# A nanobody against an NlpC/P60 domain

The starting design was a nanobody seated against the strands, a loop and nearby helical residues of an NlpC/P60 domain-containing protein from Alphaproteobacteria. All structures and binding outcomes here were computed, and none came from an experiment.

Target sequence: MIERGQIIESARGWIGTRWQHQGRSRAGGVDCLGLIVMVAREAGLPMRDVTTYRRRQDGRQLLSGIHRQLENIPTTNWKEGDIGVFKESSFPIHVGFLGLQDGVPTVIHAHARRRQVIEEPLAVYGAPFLVFSLPEVK

Starting nanobody: QLQLVESGGGLVQAGGSLRLSCTASGSTEAMGWFRQGPGKEREFVASIYVPKDVTYYADSVKGRFTISRDNAKNTLYLQMNSLKSEDTAVYYCAAIGENAINFRFGHWGKGTRVTVSS

Predicted structure:
């Protein structure tokens, strides 16, 4: 059982890491799913990586992998450390960790145009249309 | 350098009202109020996401305090109504600058003291 604060602290430890398509390391970078996978690994949580997606393709494979492994949560009931799923113009499915920073809802995510992992307000980025929880978090 | 200057603190009777102001010298992505009461850790009070005026409040002040902003004057306000003795604190204005990657309040004013007495 992992505390949600530990998930968020791990995710925040990735801020500044380079964006890289299908990257899965601090040195080589991460993409949006890569951040989720690496944070789960750091927490010792069971999450299988999905590597069958490509740039500018339908996000079905990414979303299917998430649905198989994670618990779907109502979008109005998320807590820190949950995973938001977003629509994006360049990549139809995007994911990131949902957080709270001094009362402000945020997303921590690998942002392709910003070329790195950032944390920014949901009001800037947009609301998630699906939310999932990592297994065995409290 | 982003500068934050608070004003409006003072002595007020319980049940009374007070309005705090904070003027920022440059652009901000978010502004907020924090407070530190005697013998306590600094705690969040209220914040506003500047581009869209989206507001957030600590549960202890909801319904009594209102955060707002005058974009033309680059000034943040905190209207405090129905004041209680537990609202006695030094109130700090804080801000997040534009293009921050970590969205953390990193700019702080010197604080303004609010004392609520009977």
């Amino acid at each position: 059982m992992i505390e949600r604060g530990q998930i968020i602290e791990s995710a925040r430890g990735w801020i500044g890491t380079r964006w890289q398509h299908q990257g899965r390391s601090r040195a080589g970078g991460v993409d949006c799913l890569g951040l989720i996978v690496m944070v789960a690994r750091e927490a010792g949580l069971p999450m299988r990586d999905v590597t069958t997606y490509r740039r500018r393709q339908d996000g079905r494979q990414l979303l299917s992998g998430i649905h198989r492994q994670l618990e779907n949560i109502p979008t109005t009931n998320w807590k820190e450390g949950d995973i938001g799923v977003f629509k994006e113009s360049s990549f139809p499915i995007h994911v990131g960790f949902l957080g709270l920073q001094d009362g402000v809802p945020t997303v921590i995510h690998a942002h392709a145009r910003r070329r790195q992992v950032i944390e920014e307000p949901l009001a800037v980025y947009g609301a998630p249309f699906l939310v999932f929880s990592l297994p065995e978090v409290k | 350098q982003l500068q934050l200057v608070e004003s409006g603190g003072g002595l007020v009777q319980a049940g009374g009202s007070l309005r705090l102001s904070c003027t920022a010298s440059g652009s901000t992505e978010a502004m907020g109020w924090f407070r530190q009461g005697p013998g306590k850790e600094r705690e969040f009070v209220a914040s506003i996401y500047v581009p869209k005026d989206v507001t957030y409040y600590a549960d202890s002040v909801k319904g009594r305090f209102t955060i707002s902003r005058d974009n033309a004057k680059n000034t943040l306000y905190l209207q405090m109504n129905s004041l209680k003795s537990e609202d006695t604190a030094v109130y700090y204005c804080a801000a997040i600058g534009e293009n921050a990657i970590n969205f953390r309040f990193g700019h702080w004013g010197k604080g303004t003291r609010v004392t609520v007495s009977s």

Numbering runs sequentially along each chain and follows no antibody scheme. The binder's Phe103, in CDR3, lay among target Gln101, Val104, Thr106, Glu119 and Pro121. Binder Tyr49 covered target Pro121 and Val124, while framework residues Phe34 and Phe44 met target Asp102. Each mutant was made from the best design so far, called the parent, and compared with it.

## Y56F and N102R

The mutant carrying Y56F and N102R was predicted to bind better and became the parent. Without its hydroxyl, binder residue 56 kept target Val104 but exchanged Pro105 for Ala123. The longer Arg102 retained target Ile15 and added a hydrogen bond to the backbone of Arg12. Either change could have been responsible.

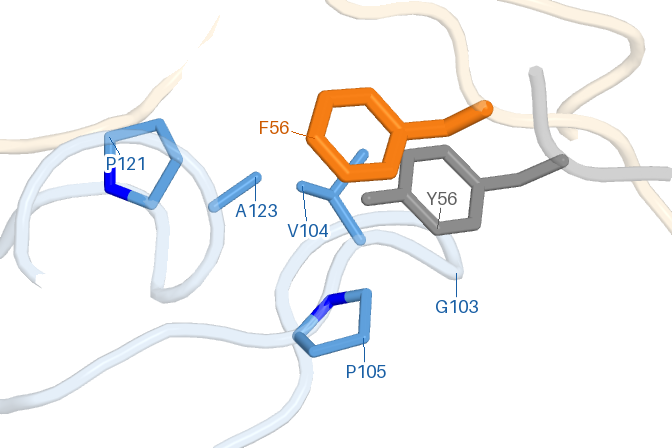
Y56F beside target Val104, Pro105 and Ala123, with the old side chain gray, the new one orange and target residues blue. These views use one predicted model apiece and draw its polar contacts as dashes; a bond that most other predictions lack is treated as absent in the text.

## E29Y, F56Y and I96V

Together, E29Y, F56Y and I96V had a large positive predicted effect, and all were carried forward. Binder Glu29 had lacked a stable partner, whereas Tyr29 lay against target Pro121, plausibly because aromatic faces pair well with proline rings. The restored Tyr56 returned to target Pro105, and residue 96 stayed out of contact.

Binder Phe103 also gained a backbone-to-backbone hydrogen bond with target Glu119, and binder Arg104 met target Gln101. The gain came despite binder Arg102 lying near the similarly charged target Arg12.

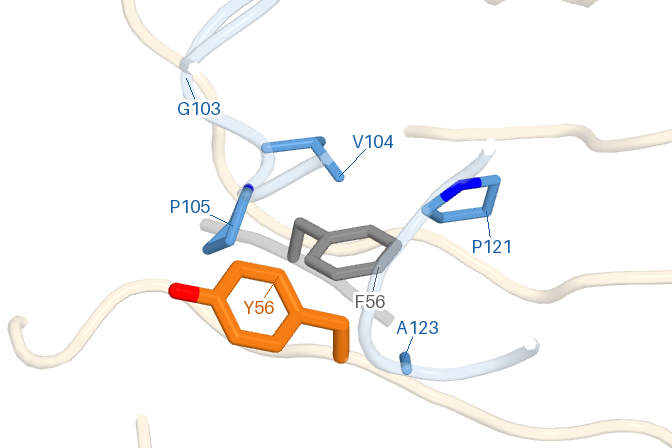
F56Y beside target Val104, Pro105 and Ala123.

## Y49W, V54D and F103T

With Y49W, V54D and F103T, the nanobody was far less likely to bind, by the model. It could not be placed reliably, so only the parent's contacts offered clues. Threonine would cover little of Phe103's broad site, aspartate put charge where valine had touched target Ala123, and tryptophan added bulk over target Pro121 and Val124.

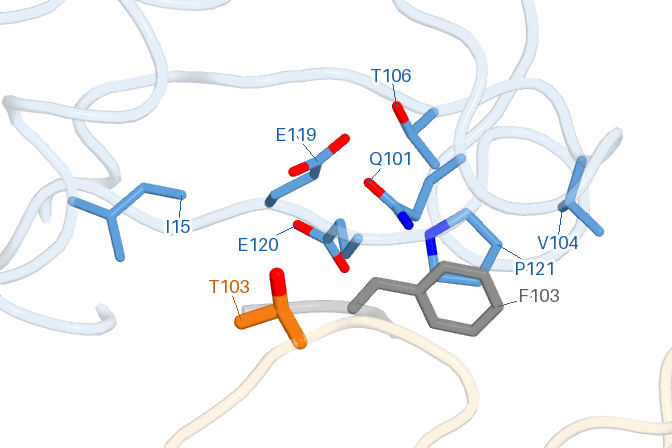
F103T overlaid on the parent's pose, among target Gln101, Val104, Thr106, Glu119 and Pro121.

## Y49M, I101N and F105K

The combination of Y49M, I101N and F105K was computed to be strongly unfavorable, leaving the binding geometry uncertain. In the parent, Ile101 had touched target Ile15, Gln116 and Ile118, and Phe105 had rested on target Asp102, with a backbone hydrogen bond to it. Lysine might seem to suit an aspartate, but any attraction apparently failed to offset replacing two rings and an isoleucine.

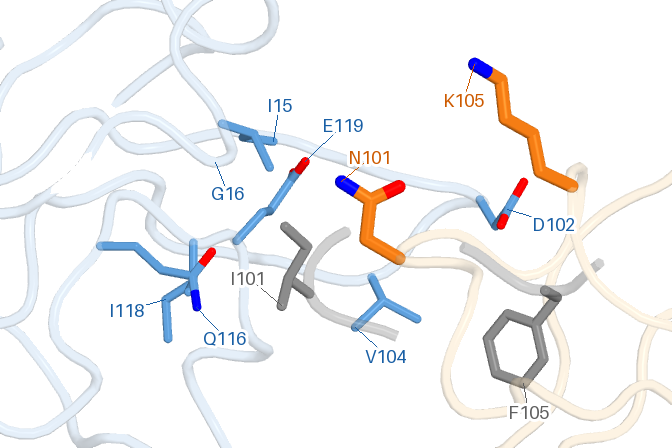
I101N and F105K overlaid on the parent's pose, near target Ile15, Asp102, Gln116 and Ile118.

## I101Y and R104Q

The I101Y and R104Q mutant was predicted to bind worse. Binder Tyr101 preserved the backbone bond to target Glu119 and the packing on Gln116 and Ile118, but lost Ile15. The shorter Gln104 only grazed target Gln101, so arginine's reach may have mattered, though the two changes were not separated.

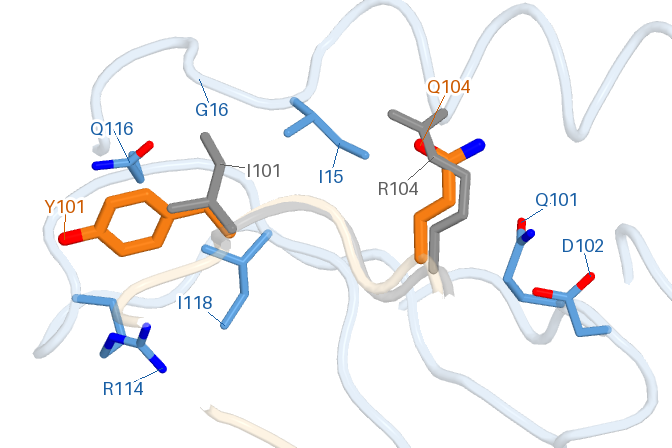
I101Y and R104Q with target Ile15, Gln101, Gln116 and Ile118.

## Y29M and F103Y

For Y29M with F103Y, the predicted effect was negative. Binder Met29 let go of target Pro121, while Tyr103 kept all of phenylalanine's partners. Elsewhere, binder Arg104 left target Gln101, Phe105 lost its hydrogen bond to target Asp102, and Phe44 shifted from target Val104 to Asp102. The cost may have come from the missing ring at 29 or from accommodating a hydroxyl at 103.

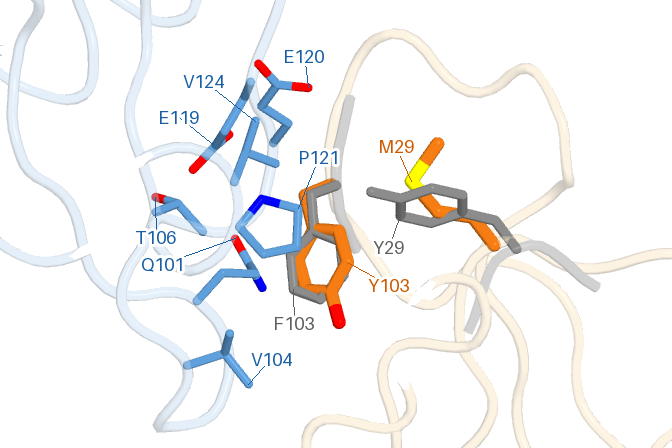
F103Y and Y29M with target Gln101, Val104, Thr106, Glu119 and Pro121.

## G97P, N99R and I101R

Introducing G97P, N99R and I101R made binding more likely, by the model, and this mutant became the parent. The contacts did not explain why. None of the new residues held a steady contact, residue 101 gave up its packing, both backbone bonds to target Glu119 disappeared, and binder Arg102 left target Ile15. Proline might have stiffened CDR3, or the arginines might have complemented the site's acidic residues from a distance.

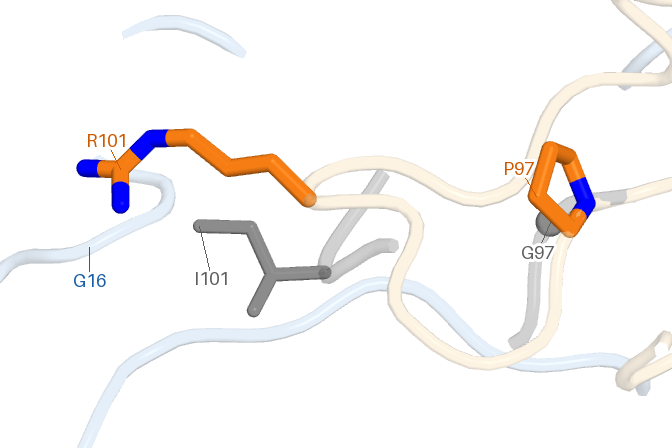
I101R and G97P with target Gly16, the previous binder overlaid on the new pose.

## S47G, R102W and F105N

The changes S47G, R102W and F105N gave a mutant predicted to bind far worse, with no dependable placement. Binder Ser47 and Arg102 had only brushed target Val104 and Arg12, respectively. Phe105 had been more closely engaged, at target Asp102, making the loss of its ring a reasonable suspect.

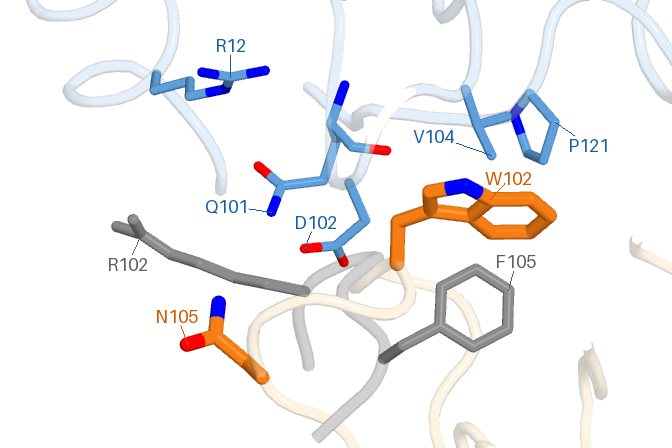
R102W and F105N overlaid on the parent's pose, near target Arg12, Asp102 and Val104.

## P51L and F103E

Pairing P51L with F103E had a strongly negative predicted effect, and no convincing complex emerged. Binder Pro51 had rested on target Val124. Glutamate at 103 would put a carboxylate against nonpolar target Val104 and Pro121 and near acidic Glu119, probably a poor substitute for a phenyl ring.

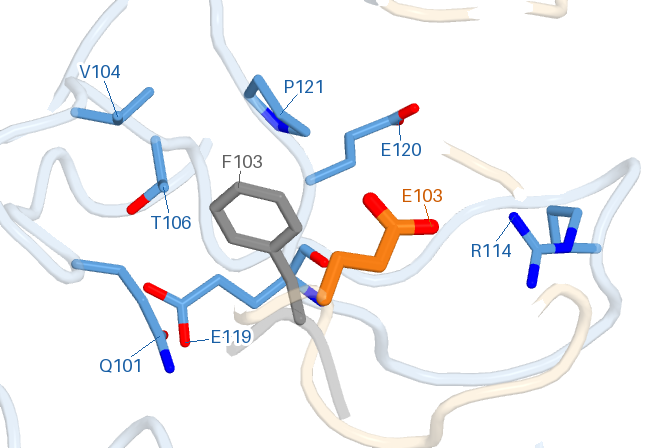
F103E among target Gln101, Val104, Thr106, Glu119 and Pro121.

## Y56V and F105N

By the model, Y56V with F105N made binding much less likely, and the pose was unresolved. The mutant lacked the rings that had covered target Pro105 and Asp102. F105N had now appeared in two large setbacks, though never alone.

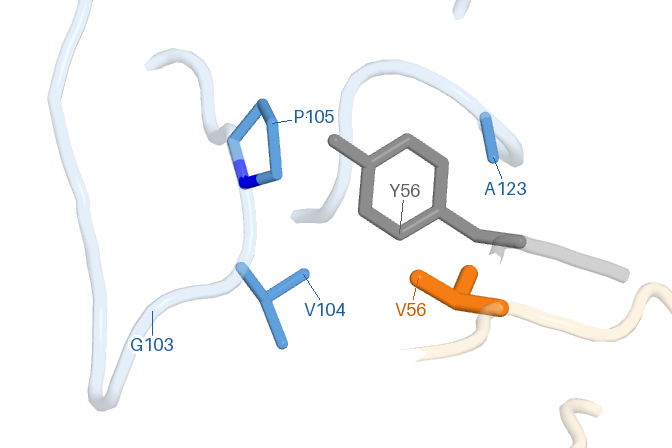
Y56V beside target Val104, Pro105 and Ala123.

## P51V, V54P and R102S

The set P51V, V54P and R102S was computed to be highly unfavorable and yielded no trustworthy pose. Binder Pro51 and Val54 had met target Val124 and Ala123, respectively. Because proline restricts the backbone, relocating it could have reshaped CDR2 where it faced that helix.

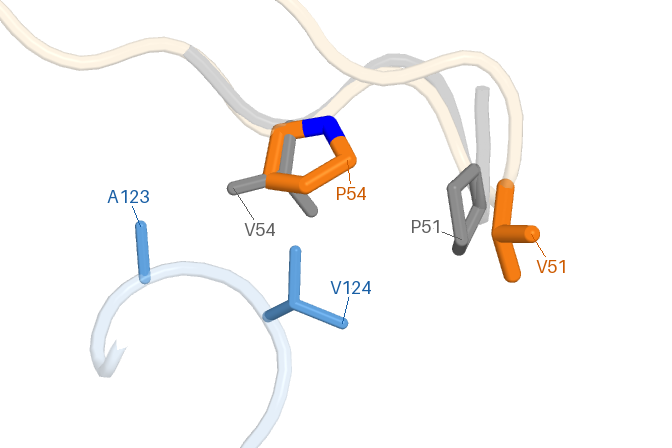
V54P and P51V overlaid on the parent's pose, against target Ala123 and Val124.

## Y29R and G106D

With Y29R and G106D, the binder was predicted to bind much worse, and its position was uncertain. Arginine removed the aromatic partner of target Pro121. Binder Gly106 had made no lasting contact, but aspartate there could have strained the base of CDR3.

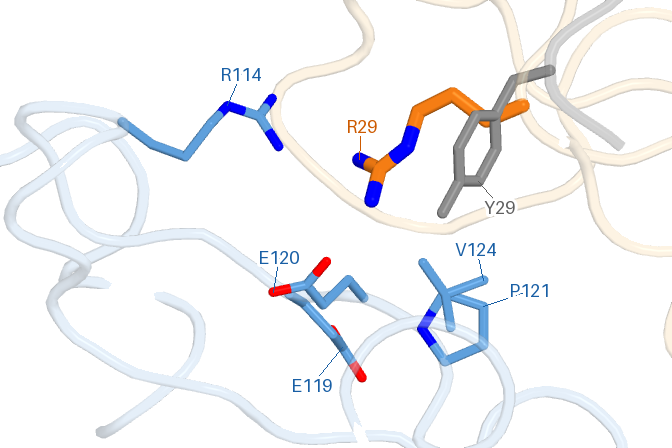
Y29R near target Glu119, Glu120, Pro121 and Val124.

## R99S, R102N and F105W

The predicted effect of R99S, R102N and F105W was negative, although contacts were gained. Binder Asn102 recovered target Ile15, and Phe103 formed a backbone hydrogen bond to target Gln101. Trp105 spanned target Asp102 and Val104 but lost the hydrogen bond to Asp102, while residue 99 remained unengaged. That lost bond, or the removal of two positive charges, may have outweighed the added packing.

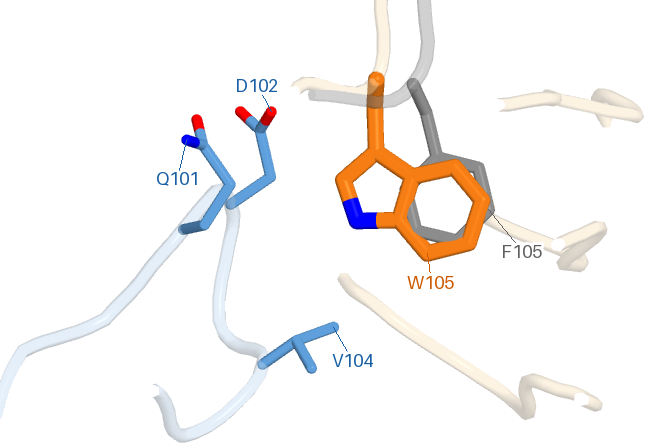
F105W beside target Gln101, Asp102 and Val104.

## V54F and R104L

Combining V54F and R104L was computed to be very unfavorable, with no reliable complex to inspect. Phenylalanine may have been too large for valine's place against target Ala123, and leucine lacked the length and polarity that arginine had offered target Gln101.

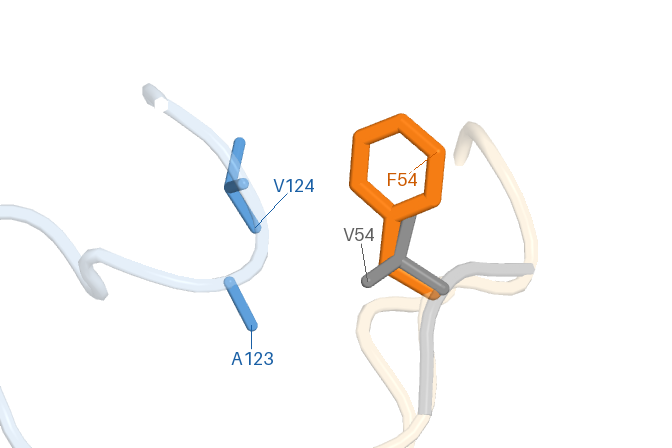
V54F overlaid on the parent's pose, next to target Ala123 and Val124.

## D53S and R102S

The D53S and R102S mutant was less likely to bind, by the model. Binder residue 53 had no stable partner before or after, and residue 102 merely traded a glancing contact with target Arg12 for one with Ile15. These contacts left the decline unexplained.

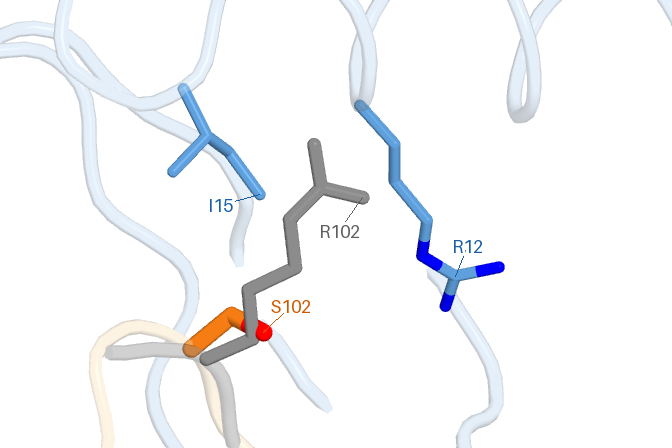
R102S near target Arg12 and Ile15.

## The design carrying E29Y, I96V, G97P, N99R, I101R and N102R

The best design overall was the parent established by G97P, N99R and I101R. It was predicted to bind far better than the start, and its interface was modelled with confidence.

Final nanobody: QLQLVESGGGLVQAGGSLRLSCTASGSTYAMGWFRQGPGKEREFVASIYVPKDVTYYADSVKGRFTISRDNAKNTLYLQMNSLKSEDTAVYYCAAVPERARRFRFGHWGKGTRVTVSS

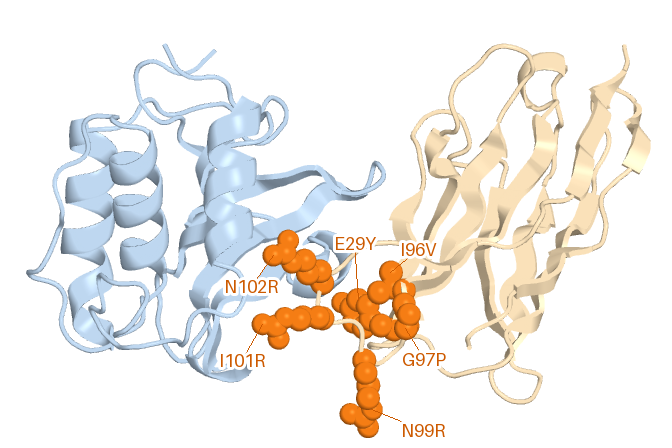
The final complex, with the target pale blue, the binder pale orange and side chains that differ from the start as orange spheres.

Since changes always came in groups, preferences at single positions remain inferences. The predictions favored a largely aromatic binder face: Phe103 among target Gln101, Val104, Thr106 and Pro121, and Phe105 on target Asp102 with its backbone hydrogen bond intact. Tyrosines covered the target's prolines, with binder residues 29 and 49 at Pro121 and 56 at Pro105. Framework Phe34 and Phe44 supported this face but were never varied.

Around it, the predictions favored compact, nonpolar Pro51 and Val54 against target Val124 and Ala123, and the long Arg104 at target Gln101. They also favored a CDR3 with Pro97 and several arginines, even where these made little contact. They disfavored combinations that replaced interface rings with small or charged side chains, or that put bulk, charge or a relocated proline against the target helix at Ala123.